# Fitting a nanobody to an acidic, loop-rich surface

How does a binder grip a surface that is largely comfortable in water? This site on a DUF952 domain-containing protein from Actinomycetes mixes acidic side chains and exposed backbone with prolines and aromatic rings. A nanobody has to cover the greasy parts while compensating the polar ones for the water they lose.

Target sequence: MRRKPRRRPTPTLSILMEPIFHIADRAAWRAAAASGLYAQSTRDQTLEEVGFIHCSYRHQLLDVAKNFYADVTTPLVLLTIAPELLDAPLVPEPPTEGAQPFPHIYGALNIGAVLTATPFVKDENGQFIFNE

Starting nanobody: QVQLQESGGGLVQAGGSLRLSCAASGRSFEYYKMGWFRQAPGKEREFVAAINRLGTVTNYADSVKGRFTISRDNAKNTVYLQMNSLKPEDTAVYYCAAERYYYYGVSEEYWGQGTQVTVSS

Here is the predicted structure of the unmutated complex.
Amino acid sequence: MRRKPRRRPTPTLSILMEPIFHIADRAAWRAAAASGLYAQSTRDQTLEEVGFIHCSYRHQLLDVAKNFYADVTTPLVLLTIAPELLDAPLVPEPPTEGAQPFPHIYGALNIGAVLTATPFVKDENGQFIFNE
Amino acid sequence: QVQLQESGGGLVQAGGSLRLSCAASGRSFEYYKMGWFRQAPGKEREFVAAINRLGTVTNYADSVKGRFTISRDNAKNTVYLQMNSLKPEDTAVYYCAAERYYYYGVSEEYWGQGTQVTVSS
Repeated sequence: MRRKPRRRPTPTLSILMEPIFHIADRAAWRAAAASGLYAQSTRDQTLEEVGFIHCSYRHQLLDVAKNFYADVTTPLVLLTIAPELLDAPLVPEPPTEGAQPFPHIYGALNIGAVLTATPFVKDENGQFIFNE
Repeated sequence: QVQLQESGGGLVQAGGSLRLSCAASGRSFEYYKMGWFRQAPGKEREFVAAINRLGTVTNYADSVKGRFTISRDNAKNTVYLQMNSLKPEDTAVYYCAAERYYYYGVSEEYWGQGTQVTVSS
């Protein structure tokens, strides 16, 4: 019988969940990386104001960017988040009855759950770029 | 649809305590973020406290931090506001609210009728 290590095990491909995504203000992300916790939701709304951090599944990301971030001129980063590494509850919730659910993090985002933080930029036509 | 009814208001001396309750009926209470707001005569309604659906995140106005505590009991469909160290400036009608978010804004919003809190000096 194999004993589990005291550290969290590195996930294998067989137990990995699909990542979820969050569009963050670069300055807010840099501050959170220094402090250890990220506590923003959509754009300038805080976790405290909203009660959760709004995230997207892969297929939802570009529509969210287009619908809610098109007019943002400050630098953005895309956070790729491993759901299995979250300390706070993850709750998929639809915006209205019958709509597709969006992943909501019901607490602060622990930095250890963030796999990558990459610049989230527009192309020459003003369309956000997402190549994976 | 959610109907909200506040109770527990009244007259109290400065330094005293009151506990407000807000009973919800109708659709499932557990799906809503709950909050308390207040409005003093001649002033705009102001935010007091909020608690998310799961009770994992609370938020307070600076003027009440450390004195007021919001809590919820989803089994009883009730949200509470414990108000300690009350001051005359806490005098207002207190309103319970239920909200549900849609991406960037509120998709559903319900309000109670209010309960009067009066703090005498």

Numbering is sequential along each chain and follows no antibody scheme. All structures and binding effects here were computed, and experiments would be needed to confirm them. Each mutant was compared with the parent sequence, meaning the best design up to that point.

## 1. K33R+Y102P+V106S

In the nanobody's first binding loop, CDR1, K33 hydrogen-bonded to the backbone of target E49. In CDR3, Y102 rested on target P95, while V106 had no lasting contact. The predicted effect of K33R+Y102P+V106S on binding was strongly detrimental.

No reliable bound structure emerged. Proline may have distorted CDR3, or arginine may have misplaced a hydrogen bond, but the replacements could not be judged separately.

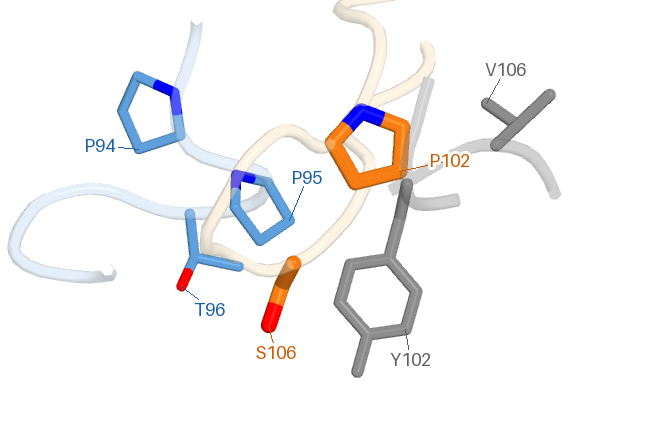
Y102P and V106S, laid onto the parent's pose near target P94, P95 and T96, with old side chains gray, new ones orange and target residues blue. Throughout, dashed lines are the polar contacts of just the one model drawn; the description keeps to bonds found in a majority of the models.

## 2. R27H+N52Y+R53V

R27 in CDR1 had no regular partner. In CDR2, N52 lay against target G51 and hydrogen-bonded to its backbone, while R53 formed a salt bridge with target E93 and leaned on target Y106. The R27H+N52Y+R53V mutant was predicted to bind far less tightly than the parent sequence.

Its position on the target was uncertain. Crowding from tyrosine and removal of the salt bridge were both plausible causes.

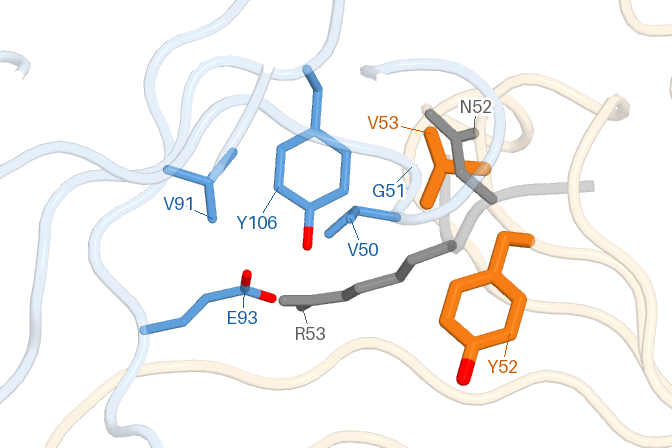
N52Y and R53V beside target V50, G51, V91, E93 and Y106.

## 3. Y104L

Y104 in CDR3 nestled against target T42, R43, Q45 and F68. In terms of predicted binding, Y104L made the nanobody far inferior to the parent sequence.

The mutant could not be placed with confidence. Leucine is hydrophobic but lacks tyrosine's flat face and polar tip, which probably suited this partly polar patch.

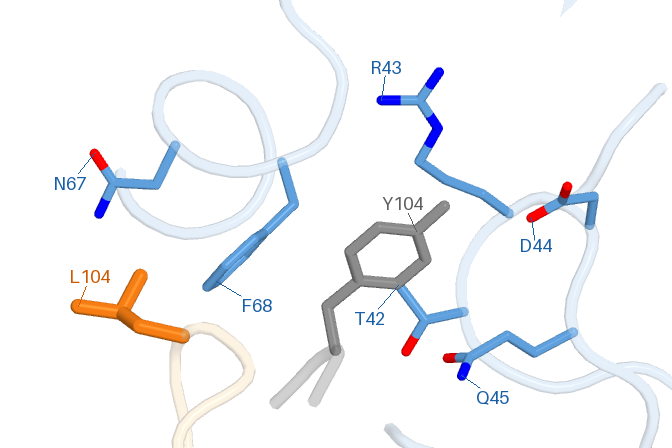
Y104L, laid onto the parent's pose, among target T42, R43, D44, Q45 and F68.

## 4. N52P

This replacement changed only the CDR2 asparagine that hydrogen-bonded to the backbone of target G51. After N52P, the nanobody was expected to bind much more loosely.

There was no dependable complex to inspect. Glycine leaves its backbone accessible to a small polar partner such as asparagine. Proline cannot supply that side-chain hydrogen bond, and it may also have bent the loop.

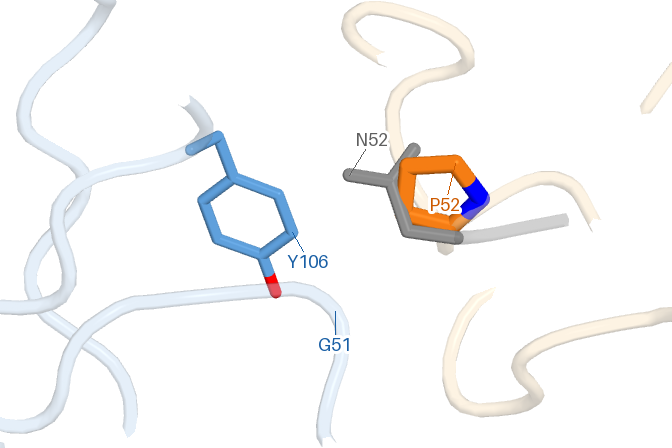
N52P next to target G51 and Y106.

## 5. Y103M

Y103 in CDR3 sat against a cluster of target rings: H54, F68 and F102. Once Y103M was introduced, the modelled interaction strengthened, and this mutant became the parent sequence.

Methionine only grazed target F68, so the contacts did not explain the gain. Perhaps a slimmer, flexible side chain let the loop settle with less strain.

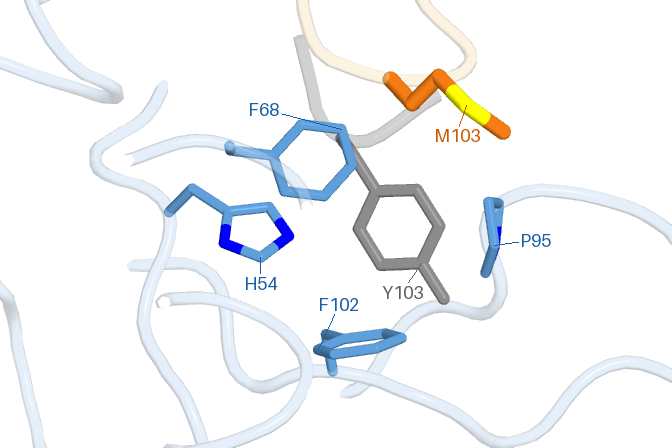
Y103M near target H54, F68, P95 and F102.

## 6. G55S+T58I+Y102W

In CDR2, G55 had no persistent contact and T58 just brushed target E48. In CDR3 of the new parent sequence, Y102 lay on target T96. G55S+T58I+Y102W boosted predicted binding, and all three replacements were carried forward.

W102 rested on target P95, neither S55 nor I58 engaged the target steadily, and binder V57 lost its contact with target E48. Tryptophan's broad face pairs well with proline rings, an appealing explanation, but the CDR2 replacements could also have helped by shaping their loop.

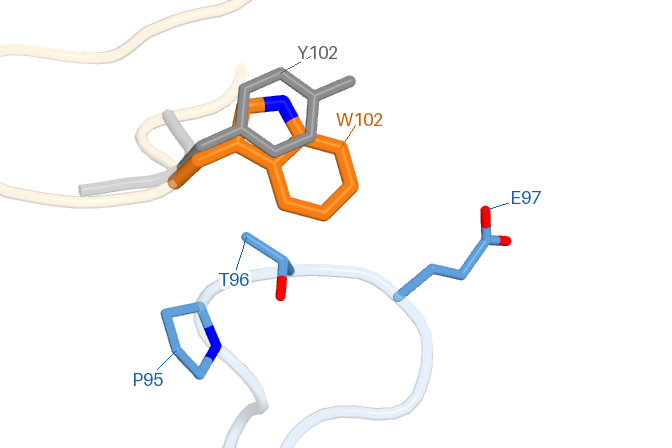
Y102W alongside target P95, T96 and E97.

## 7. K33G+L54V+N59Q

Binder K33 now hydrogen-bonded to the backbone of target E48 and E49. In CDR2, L54 covered target P89 and Y106, and N59 touched and hydrogen-bonded to target E48. The computed effect of K33G+L54V+N59Q was severely detrimental.

G33 had no stable contact, V54 retained only target Y106, and Q59 lay against target E48 without the hydrogen bond. Each position gave something up, so the damage may have been cumulative.

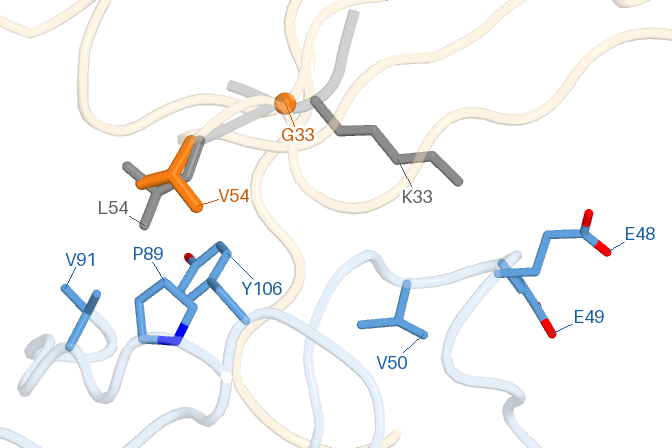
L54V and K33G with target E48, E49, V50, P89, V91 and Y106.

## 8. G105D

G105 in CDR3 made only glancing contact with target Q45. The G105D mutant was predicted to bind much less tightly than the parent sequence.

Aspartate found no steady partner, although the backbone of binder Y104 gained a hydrogen bond to target Q45. These contacts did not account for the loss. The loop may have depended on glycine's small size or its ability to adopt unusual backbone angles.

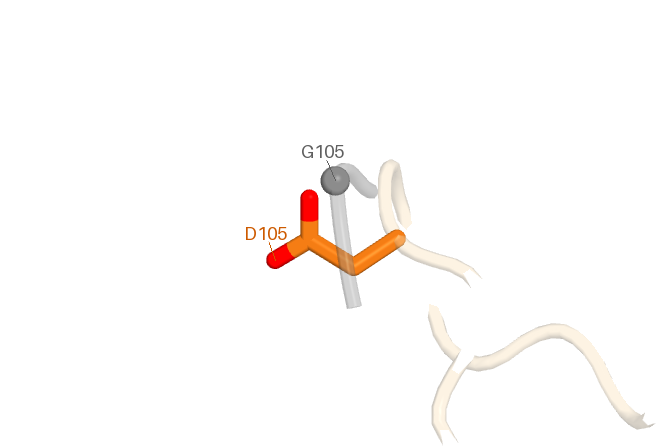
G105D, with no target residue close enough to be drawn.

## 9. Y101F

Y101 in CDR3 hydrogen-bonded to target Q45 and pressed against target Q45, V50 and F52. In predicted binding, Y101F left the nanobody about on par with the parent sequence, and it was not adopted.

F101 contacted target E49 and V50, while the backbone of binder M103 gained a hydrogen bond to target T42. The hydroxyl appeared dispensable, possibly because the ring still covered target V50 and the loop compensated elsewhere.

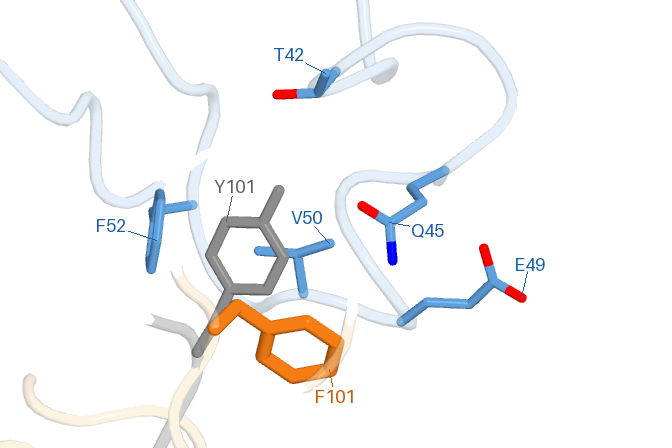
Y101F among target T42, Q45, E49, V50 and F52.

## 10. K33H+N52D+M103W

These replacements spanned all three loops. K33 bonded to the target backbone at E48 and E49, N52 did so at G51, and M103 now lay against target F68. After K33H+N52D+M103W, the nanobody was expected to bind far more loosely.

No convincing bound arrangement was found. Histidine lacks lysine's reach, aspartate brings negative charge toward an acidic surface, and tryptophan adds bulk where methionine had outperformed tyrosine. Any of these could have contributed.

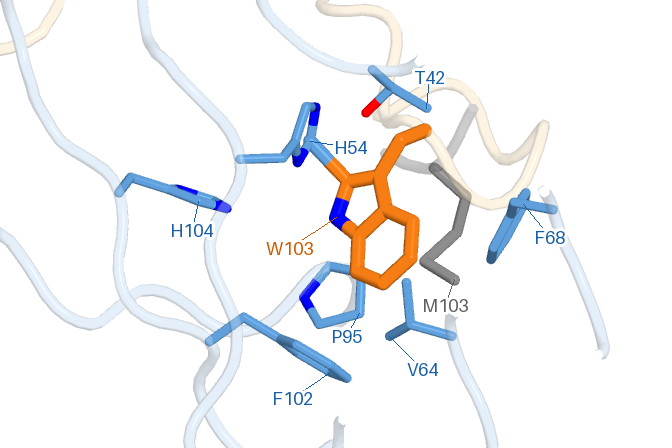
M103W surrounded by target residues including H54, F68, P95 and F102.

## 11. T56F

T56 in CDR2 touched target P89 and hydrogen-bonded to the backbone of target Y106. Once T56F was introduced, the modelled interaction weakened sharply.

The new contacts could not be assigned reliably. Threonine can sit close to a backbone and offer it a hydroxyl, whereas phenylalanine has no polar group and was probably too large.

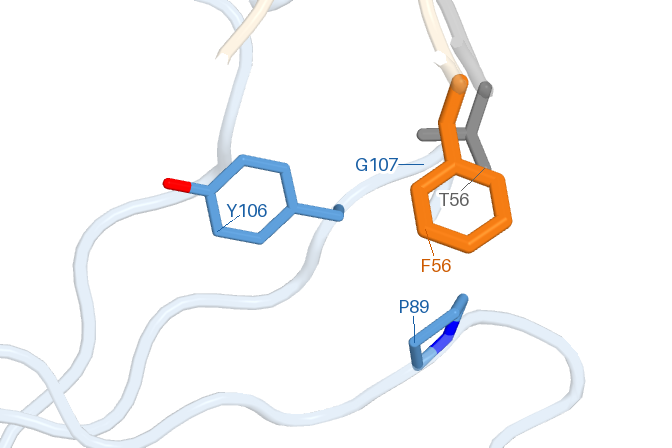
T56F beside target P89, Y106 and G107.

## 12. G105R

The CDR3 glycine that skimmed target Q45 was replaced again, this time with a positive residue. In this nanobody, G105R greatly reduced predicted binding.

The mutant had no well-defined placement on the target. Since both charges fared badly here, a need for glycine's compactness or flexibility seemed likelier than simple charge repulsion.

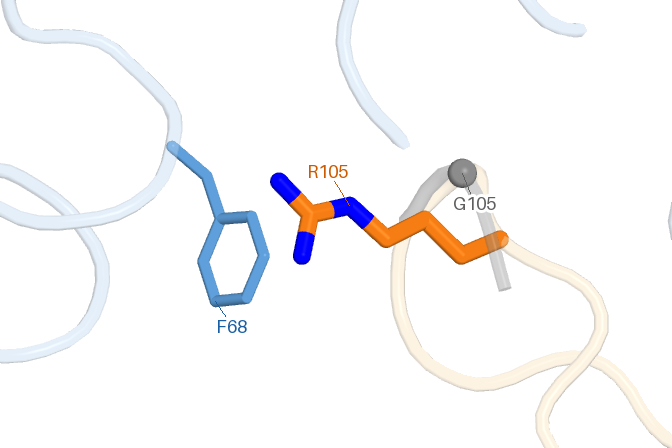
G105R near target F68.

## 13. R53I

R53 in CDR2 paired its charge with target E93 and lay along target Y106. The computed effect of R53I on binding was highly unfavorable.

Isoleucine preserved the contact with target Y106 but could not form the salt bridge. This single replacement suggested that the charge pair mattered and that hydrophobic contact was a poor substitute.

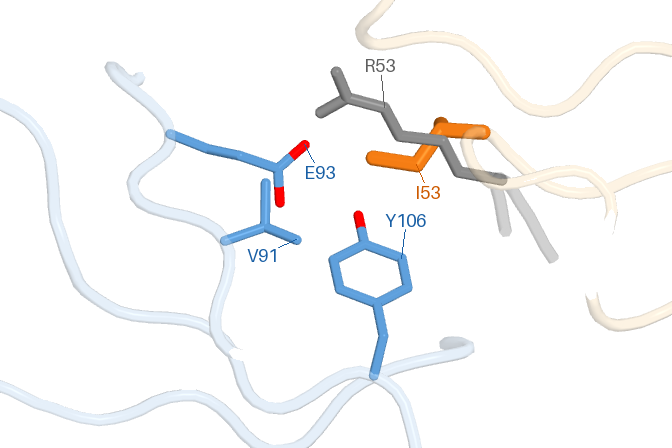
R53I with target V91, E93 and Y106.

## 14. Y104Q

In the parent sequence, binder Y104 contacted target T42, R43, Q45 and F68 and also hydrogen-bonded to target D44. The Y104Q mutant was predicted to bind less tightly.

Q104 still touched target F68, and its backbone hydrogen-bonded to target Q45. Binder Y101 gained contact with target E49 and a hydrogen bond to its backbone, while the backbone of binder M103 bonded to target T42. These additions apparently could not replace the ring's broad coverage. Glutamine's polarity may explain why the loss was milder than with leucine, although the parent sequences differed.

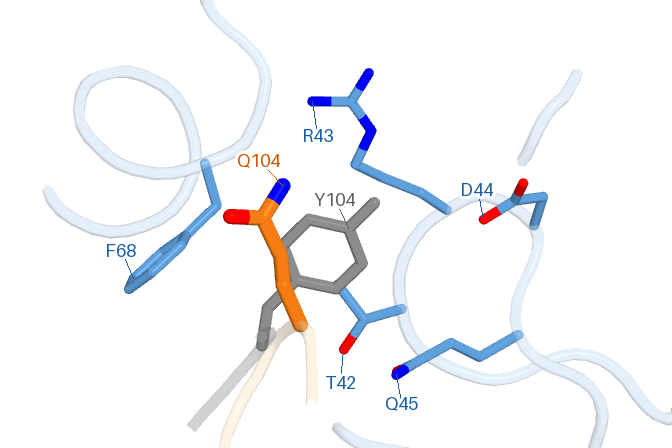
Y104Q among target T42, R43, D44, Q45 and F68.

## 15. Y101R

This replacement put arginine in place of the CDR3 tyrosine that hydrogen-bonded to target Q45 and lay across target Q45, V50 and F52. For modelled binding, Y101R made the nanobody inferior to the parent sequence.

R101 hydrogen-bonded to the backbone of target E49 and still touched target V50, but lost target Q45 and F52. Phenylalanine had lost those too without penalty, suggesting that an uncharged aromatic ring suited this partly greasy spot better than a flexible cation.

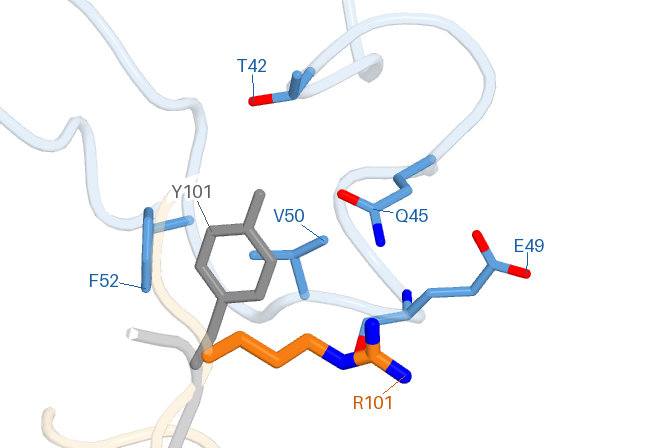
Y101R near target T42, Q45, E49, V50 and F52.

## What this target wants from a binder

The best design was mutant 6, carrying G55S+T58I+Y102W+Y103M. It had a confidently modelled interface and was predicted to bind far better than the starting nanobody.

Final sequence: QVQLQESGGGLVQAGGSLRLSCAASGRSFEYYKMGWFRQAPGKEREFVAAINRLSTVINYADSVKGRFTISRDNAKNTVYLQMNSLKPEDTAVYYCAAERYWMYGVSEEYWGQGTQVTVSS

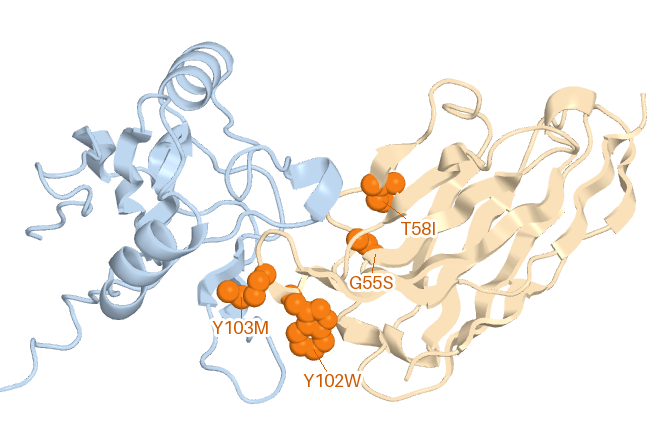
The whole final complex, with the target pale blue, the binder pale orange and side chains that differ from the start as orange spheres.

In CDR1 and CDR2, the predictions favored well-placed polar groups: positive R53 opposite target E93, and compact N52 and T56 against the target backbone at G51 and Y106. Binder K33 reached the target backbone at E48 and E49, N59 hydrogen-bonded to target E48, and hydrophobic L54 covered target P89 and Y106, though these three were only changed in combinations. Binder V57, resting on target L47, was never varied.

In CDR3, they favored tyrosine or phenylalanine at 101 over target V50, flexible methionine at 103 beside target F68, and tyrosine at 104 across the target stretch from T42 to Q45. Tryptophan at 102 against target P95 belonged to a favorable combination, but its own share remained unknown.

The predictions argued against bulk at binder position 56, proline at 52, losing the charge at 53, removing the rings at 101 or 104, and putting either charge in place of G105. They favored preserving fit, since new hydrogen bonds did not make up for a lost ring or a replaced glycine.